Researcher: The target is a SLAP domain-containing protein from Alkalibacillus, possibly just one domain of it: MQKLVYERNWENNLAEKDRNYIEEIFDNLSFDHSRKVDFTYLWQAINHRDDLLVTAIVHNLSGEDVLFNETVVEYVGVAKNQFSLPVTLNAHTSMPWTFIFPSYKSAEKVSELVAPELE

The starting binder is a nanobody, numbered sequentially along its chain: QVQLVESGGGLVQAGGSLRLSCAASGRTSSIKAVGWFRQAQGKEREFVATIELDDGDTYYTNSVKGRFTISRDDATNTVYLQMNSLKPEDTAIYYCAAEVGDRVILDFDPDFWSYWGQGTQVTVSS

Structure prediction before any mutation:
């Protein structure tokens, strides 16, 4: 039903233990099918440029393909930016991705991402 | 803060070997992982290898697996990259990086790394 895939660089470089972590989380998810696109938070970090990096599984829960093309993603109440993913998410497909928010304002952990344009 | 200094780069013929060093100084007890990245002319910085300092686990990008070995010497706060069977496509500036605080699981993404060295040039001639 819902299928987990990896972008090519993730597929080539992700350590086995990190892949196992993501797959364990994915295998235990319950999906909110009232949303077309949803996110599962995995972790966050601040890089040396004070950018906020939020890594999540992106879910296409719909029966149609979804493209992120300059698409607004918000880390709820903390930051937002536009993102283009390198692949189209096929129907019922999930993929991990890192969202970078250059205008970081808080180290707050809210664990919630939304893409309002794709609701 | 943490400072990183790379050394050991140079010119080598294809099939040859080099050993890169990354010496760490400053607040080195906070370092959770050390990684190597490389950047060829006109390309983005790409992941090569990492070593987790807590357990010694190592990870490599597919194109160097079996040829490169990352290791550490805790007595000198130095991490090494042994590069064997070098190919012209390994030509790049090699950067050492350090991750502090909570480990970011996706070590292949340079944006997760906190501190960077200046880089050392490796040139592999055919």
């Amino acid at each position: 039903m819902q299928k987990l895939v990896y972008e090519r660089n993730w597929e080539n470089n992700l350590a086995e233990k990190d892949r196992n972590y993501i797959e364990e989380i994915f295998d235990n998810l319950s999906f909110d099918h009232s949303r077309k696109v949803d996110f599962t938070y995995l972790w966050q970090a601040i890089n040396h440029r004070d950018d906020l990096l939020v890594t999540a599984i992106v879910h296409n829960l719909s029966g149609e393909d979804v493209l992120f093309n300059e698409t607004v993603v918000e880390y709820v109440g903390v930051a937002k930016n536009q993102f283009s993913l390198p692949v189209t998410l096929n129907a019922h497909t999930s993929m991990p991705w890192t969202f970078i928010f250059p205008s970081y304002k808080s180290a707050e952990k809210v664990s919630e991402l939304v893409a309002p344009e794709l609701e | 803060q943490v400072q990183l200094v790379e050394s050991g780069g140079g010119l080598v013929q294809a099939g040859g070997s080099l050993r890169l060093s990354c010496a760490a100084s400053g607040r080195t007890s906070s370092i959770k992982a050390v990684g190597w990245f490389r950047q060829a002319q006109g390309k983005e910085r790409e992941f090569v290898a990492t070593i987790e300092l807590d357990d010694g686990d190592t990870y490599y990008t597919n194109s160097v697996k079996g040829r490169f070995t990352i290791s550490r010497d805790d007595a000198t706060n130095t991490v090494y990259l042994q590069m064997n069977s070098l190919k012209p496509e390994d030509t790049a500036i090699y950067y050492c990086a350090a991750e502090v605080g909570d480990r970011v699981i996706l070590d292949f993404d340079p944006d997760f790394w906190s501190y960077w060295g200046q880089g050392t040039q490796v040139t592999v001639s055919s």

How does it sit?

Modeller: Every structure and binding outcome here is computed rather than measured. The binder's CDR3 loop makes much of the interface. Its Leu106 and Phe108 meet target Trp10, while its Phe112 rests on the target's strands. In CDR2, Glu52 and Asp57 form salt bridges with target Lys17, and framework residues Phe47 and Thr61 touch target Asn13.

Researcher: Binder Phe112 lies against target Ala45, Leu53 and Thr98. Does Phe112→Leu reduce binding?

Modeller: Yes, predicted binding falls sharply, and no reliable pose emerges. In this setting, the ring probably supplies packing that leucine alone cannot replace. The starting design remains our baseline, the best design so far.

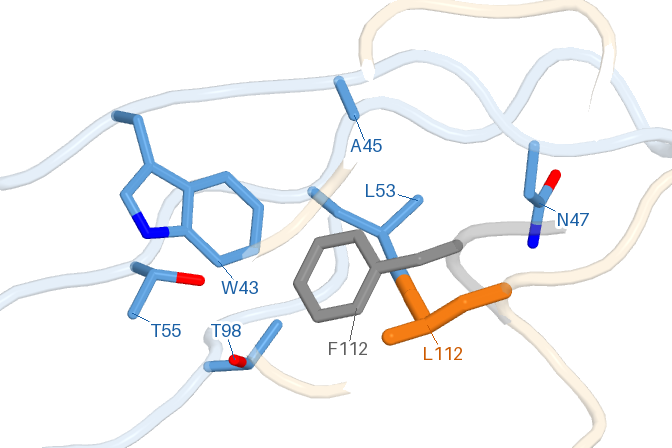
Phe112→Leu near target Ala45, Leu53 and Thr98, with the old side chain gray, the new one orange and target residues blue. Dashes in these pictures mark polar contacts in a single prediction; only those that persist from model to model count as bonds in the text.

Researcher: Binder Asp109, in CDR3, has no consistent target contact. Does Asp109→Met improve binding?

Modeller: Yes, predicted binding goes up, and this becomes the baseline. Met109 reaches target Thr98, while binder Leu106 gains contact with target Asp18, and binder Arg103 no longer sits beside the similarly positive target Lys17. A flexible, nonpolar side chain probably picks up packing that the short, charged aspartate misses.

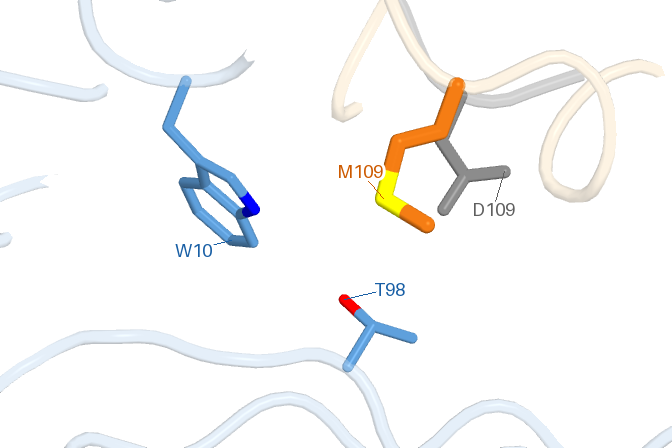
Asp109→Met beside target Trp10 and Thr98.

Researcher: Binder Leu106 now touches target Trp10, Asp18, Trp43 and Thr55, and binder Phe108 touches target Asn9, Trp10, Asn13 and Leu14. Rate Leu106→Glu + Phe108→Leu.

Modeller: Very harmful, by prediction, so the baseline stays. The binder has no dependable placement. Burying a negative charge near target Asp18 could be costly, as could losing the ring, but this trial cannot separate them.

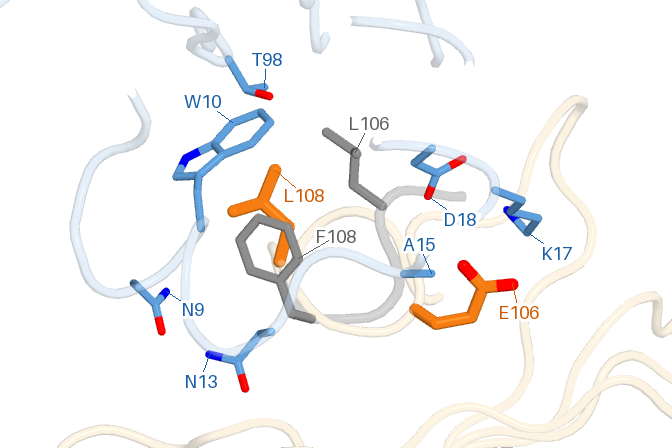
Leu106→Glu + Phe108→Leu laid onto the earlier design's pose, near target Trp10, Asn13 and Asp18.

Researcher: In CDR3, Asp107 grazes target Asp18. Binder Asp111 has a backbone hydrogen bond to target Asn47, touches Ile100 and lies near the negative Asp51. Does Asp107→Leu + Asp111→Glu bind more tightly or more loosely than the baseline?

Modeller: More tightly, as modelled, and both mutations carry forward. Leu107 has no steady partner. Glu111 keeps target Asn47 and Ile100 and adds Leu53, while binder Leu106 gains a backbone hydrogen bond to target Asp18. Either mutation might ease repulsion between acidic groups.

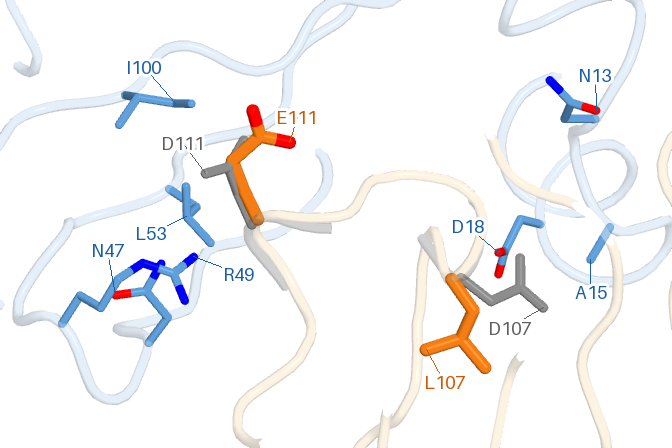
Asp107→Leu + Asp111→Glu with target Asp18, Asn47, Leu53 and Ile100.

Researcher: Binder Leu106 and Phe108 still share target Trp10. Where does Leu106→Phe + Phe108→Ile stand relative to the baseline?

Modeller: Far behind in predicted binding, so it is dropped. No convincing pose appears. Both replacements are hydrophobic, which suggests that shape matters here as well as greasiness.

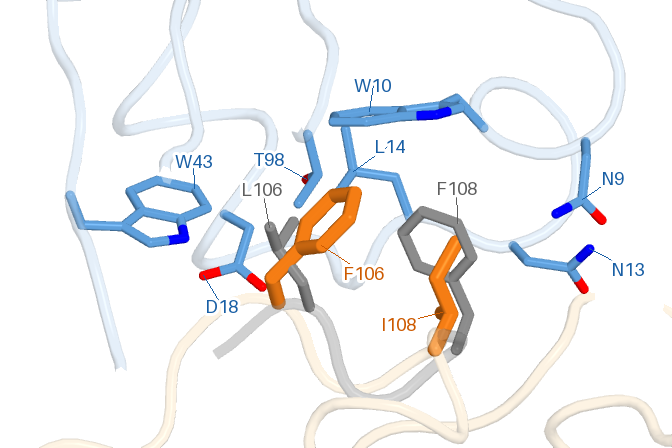
Leu106→Phe + Phe108→Ile near target Trp10, Leu14 and Trp43.

Researcher: At those same positions against target Trp10, does Leu106→Phe + Phe108→Leu reduce binding?

Modeller: Yes, the predicted loss is large, and the baseline is unchanged. The pose is again uncertain. The two residues merely trade places, so the location of the ring appears to matter.

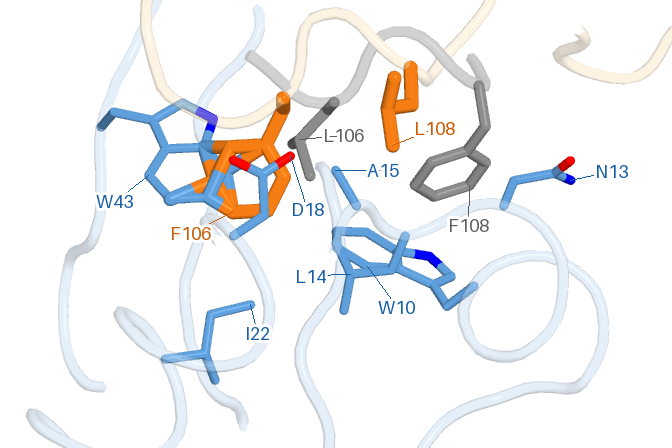
Leu106→Phe + Phe108→Leu near target Trp10, Asp18 and Trp43.

Researcher: In CDR3, Val104 makes a backbone hydrogen bond to target Lys17, and Met109 leans on target Thr98. Does Val104→His + Met109→Ser improve binding?

Modeller: No, it is predicted to bind worse and is set aside. The pose shifts, His104 meets target Trp43, and Ser109 has no lasting contact. Binder Leu106 loses its hydrogen bond to target Asp18 and its contact with Thr55. Either the bulkier histidine or the missing methionine could unsettle the loop.

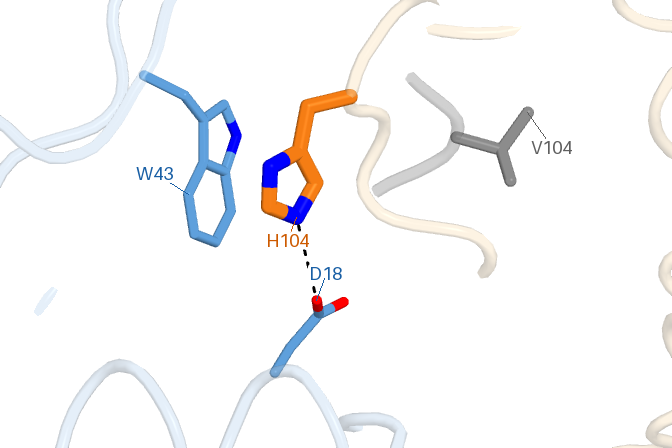
Val104→His near target Asp18 and Trp43, with the old binder laid onto the new pose.

Researcher: In CDR2, Tyr59 touches target Ala15, while binder Phe108 covers the target's Trp10 patch. Rate Tyr59→Phe + Phe108→Leu.

Modeller: Most likely very harmful, according to the prediction, so neither is kept. There is no trustworthy pose. Phe108→Leu recurs in poor variants, which casts suspicion on it, though losing the tyrosine hydroxyl may contribute.

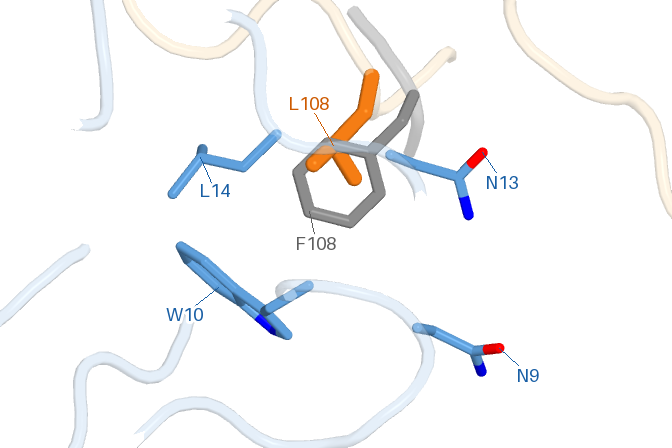
Phe108→Leu among target Asn9, Trp10, Asn13 and Leu14.

Researcher: In CDR3, Ile105 rests on target Trp43, and Phe108 on the patch spanning target Trp10 and Leu14. Does Ile105→Met + Phe108→Tyr bind more tightly or more loosely?

Modeller: Much more loosely, as computed, so the baseline holds. Met105 adds target Asp18 and Tyr21. Tyr108 hydrogen-bonds to target Trp10 but leaves Leu14, and binder Val104 loses its bond to target Lys17. The hydroxyl may suit this patch poorly, although its effect is not isolated.

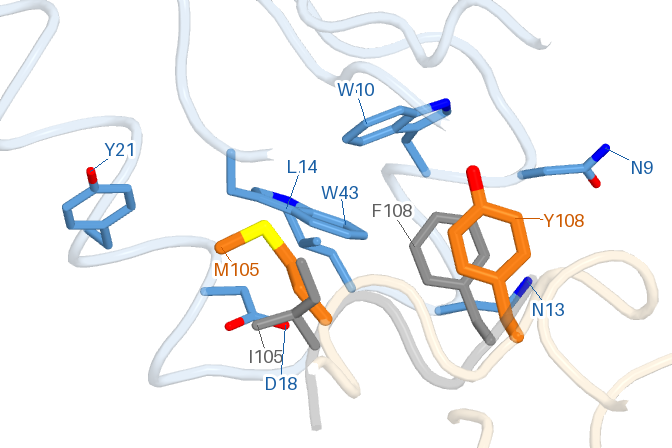
Ile105→Met + Phe108→Tyr with target Trp10, Leu14, Tyr21 and Trp43.

Researcher: Binder Ile105 touches target Trp43, and binder Phe112 touches target Ala45, Leu53 and Thr98. Where does Ile105→Phe + Phe112→Leu stand?

Modeller: Ahead in predicted binding, making it the new baseline. Phe105 spreads across target Asp18, Tyr21, Ile22 and Trp43, while Leu112 meets target Trp43 and Leu53. Binder Asn62 gains a backbone hydrogen bond with target Asn12, though binder Leu106 and Phe108 lose target Trp43 and Asn9, respectively. Since Phe112→Leu alone fares badly in the starting design, the new ring or the intervening mutations probably make it acceptable.

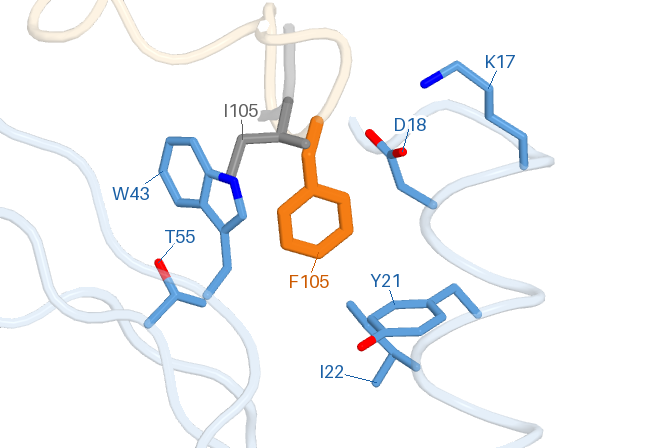
Ile105→Phe beside target Asp18, Tyr21, Ile22 and Trp43.

Researcher: Binder Glu52 forms a salt bridge with target Lys17, and binder Leu107 just brushes target Asp18. Does Glu52→Asp + Leu107→Phe reduce binding?

Modeller: Yes, predicted binding drops steeply, and the pair is discarded. Asp52 loses the bridge, probably because it is too short, while Phe107 only skims target Ala15 and Asp18. Target Lys17 also loses its bond to binder Val104 and now has binder Arg103 nearby. Those poorer surroundings for the lysine may explain the drop, but either mutation could contribute.

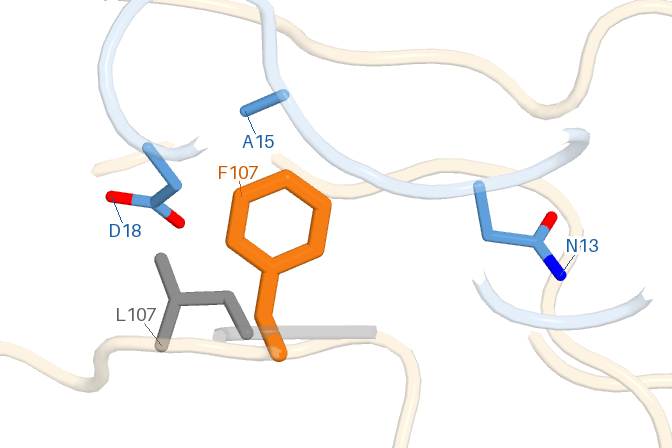
Leu107→Phe near target Asn13, Ala15 and Asp18.

Researcher: Binder Leu106 contacts target Trp10 and Thr55, with a backbone bond to Asp18. Binder Phe108 contacts target Trp10, Asn13 and Leu14. Does Leu106→Met + Phe108→Trp bind better?

Modeller: No, it is expected to bind worse, so the baseline stays. Those contacts survive, except that target Thr55 passes to binder Phe105. The contacts do not clearly explain the loss.

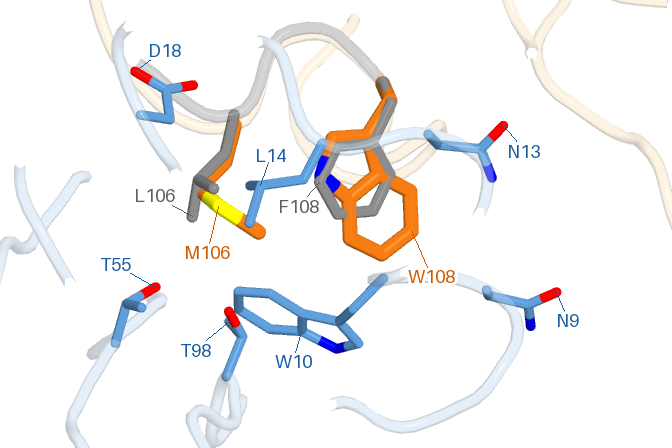
Leu106→Met + Phe108→Trp with target Trp10, Leu14, Asp18 and Thr55.

Researcher: Rate Phe108→Thr alone, replacing the ring that lies on target Trp10, Asn13 and Leu14.

Modeller: Severely harmful in the prediction, and not retained. The binder cannot be placed with confidence. This isolates position 108, where a small polar side chain probably cannot fill the ring's space.

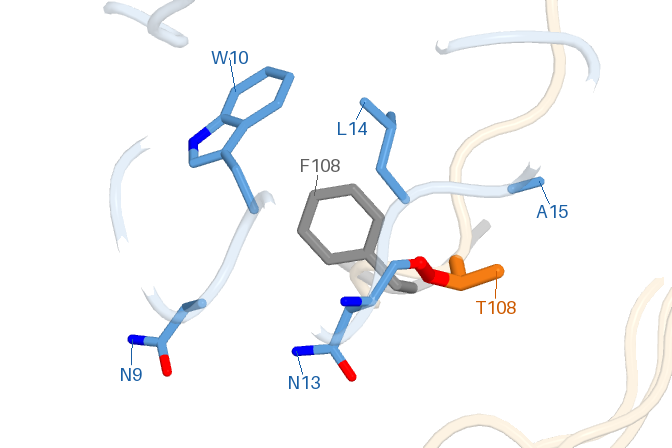
Phe108→Thr near target Trp10, Asn13 and Leu14.

Researcher: Binder Phe105 covers target Asp18, Tyr21, Ile22 and Trp43, and binder Leu112 meets target Trp43 and Leu53. Does Phe105→Pro + Leu112→Ile bind more tightly or more loosely?

Modeller: Far more loosely, as modelled, leaving the baseline in place. Pro105 retains only target Trp43, and Ile112 scarcely reaches target Asn47 and Leu53. Despite some gains elsewhere, backbone bonds from binder Val104 to target Lys17 and binder Trp113 to target His48 disappear. Reduced packing and proline's constrained backbone are plausible causes.

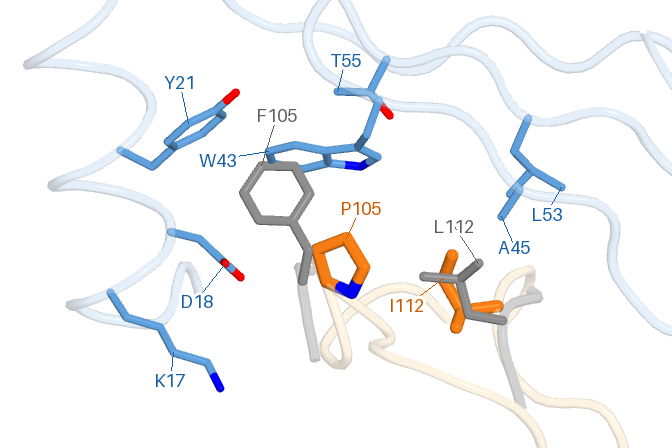
Phe105→Pro + Leu112→Ile with target Tyr21, Trp43 and Leu53.

Researcher: With binder Phe108 on the target's Trp10 patch and binder Leu112 on target Trp43 and Leu53, where does Phe108→Tyr + Leu112→Ala stand?

Modeller: Far behind the baseline, by prediction, so neither carries forward. Tyr108 again bonds to target Trp10 and loses Leu14, and the bond from binder Val104 to target Lys17 again goes. Ala112 hardly reaches target Leu53. Both the added hydroxyl and the shortened side chain may spoil the fit.

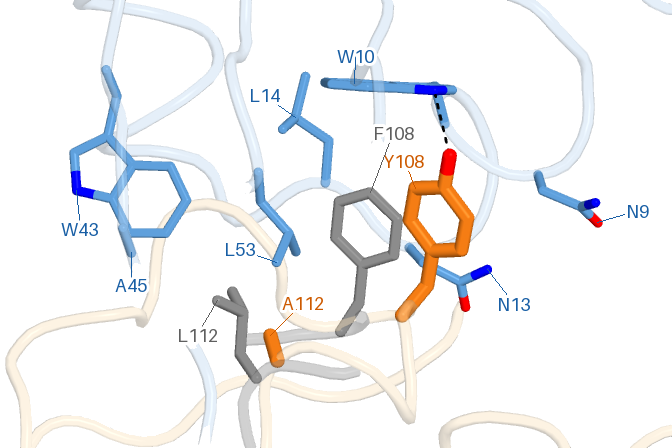
Phe108→Tyr + Leu112→Ala with target Trp10, Leu14, Trp43 and Leu53.

Researcher: In CDR3, Val104 and Trp113 make backbone hydrogen bonds to target Lys17 and His48, respectively. Does Val104→Asp + Trp113→Tyr reduce binding?

Modeller: No, it increases predicted binding and becomes the baseline. Both bonds persist, and Asp104 adds a salt bridge with target Lys17. Binder Leu106 regains target Trp43, while binder Phe105 gives up target Asp18 and Tyr21. The charge pairing is a likely contributor, though Tyr113 may help too.

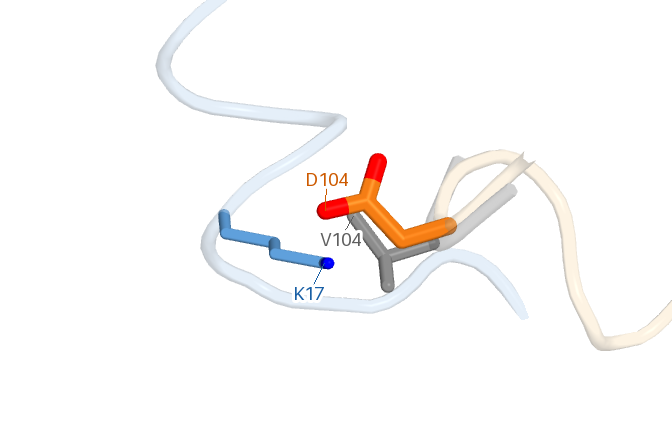
Val104→Asp beside target Lys17.

Researcher: Which design is best overall?

Modeller: This baseline, which is predicted to bind far better than the start. It carries Val104→Asp + Ile105→Phe + Asp107→Leu + Asp109→Met + Asp111→Glu + Phe112→Leu + Trp113→Tyr, all in CDR3.

Its sequence is: QVQLVESGGGLVQAGGSLRLSCAASGRTSSIKAVGWFRQAQGKEREFVATIELDDGDTYYTNSVKGRFTISRDDATNTVYLQMNSLKPEDTAIYYCAAEVGDRDFLLFMPELYSYWGQGTQVTVSS

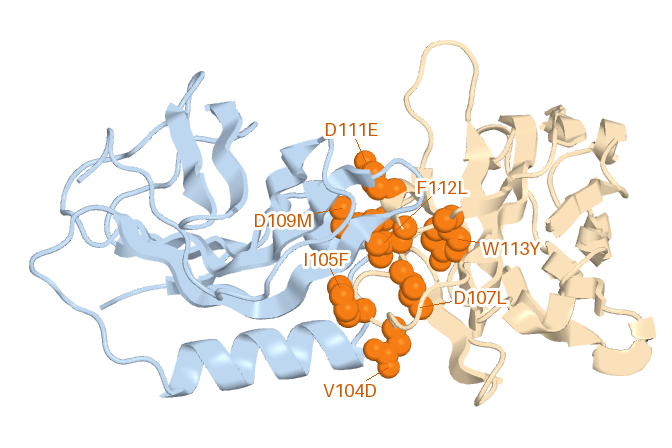
The final complex, with the target pale blue, the binder pale orange and side chains that differ from the start as orange spheres.

Researcher: What does this target want from a binder?

Modeller: The predictions favor a closely fitted hydrophobic centre, with binder Phe108 on target Trp10 and Leu14, binder Leu106 against target Trp10 and Trp43, and binder Phe105 on target Trp43. Binder Met109 extends the packing to target Thr98. Binder position 112 appears to need a sizeable nonpolar side chain, with leucine's suitability depending on the rest of the loop.

Around that centre, they favor acidic partners for target Lys17, here binder Glu52 and Asp104, and backbone bonds from binder positions 104, 106, 111 and 113 to target Lys17, Asp18, Asn47 and His48, respectively. Binder Leu107 and Glu111 are jointly preferred to the original aspartates.

They argue most consistently against replacing binder Phe108, even with another aromatic residue. Changing Leu106, shortening Glu52, or placing proline at 105 or alanine at 112 in the binder also looks risky, although those warnings come only from paired mutations.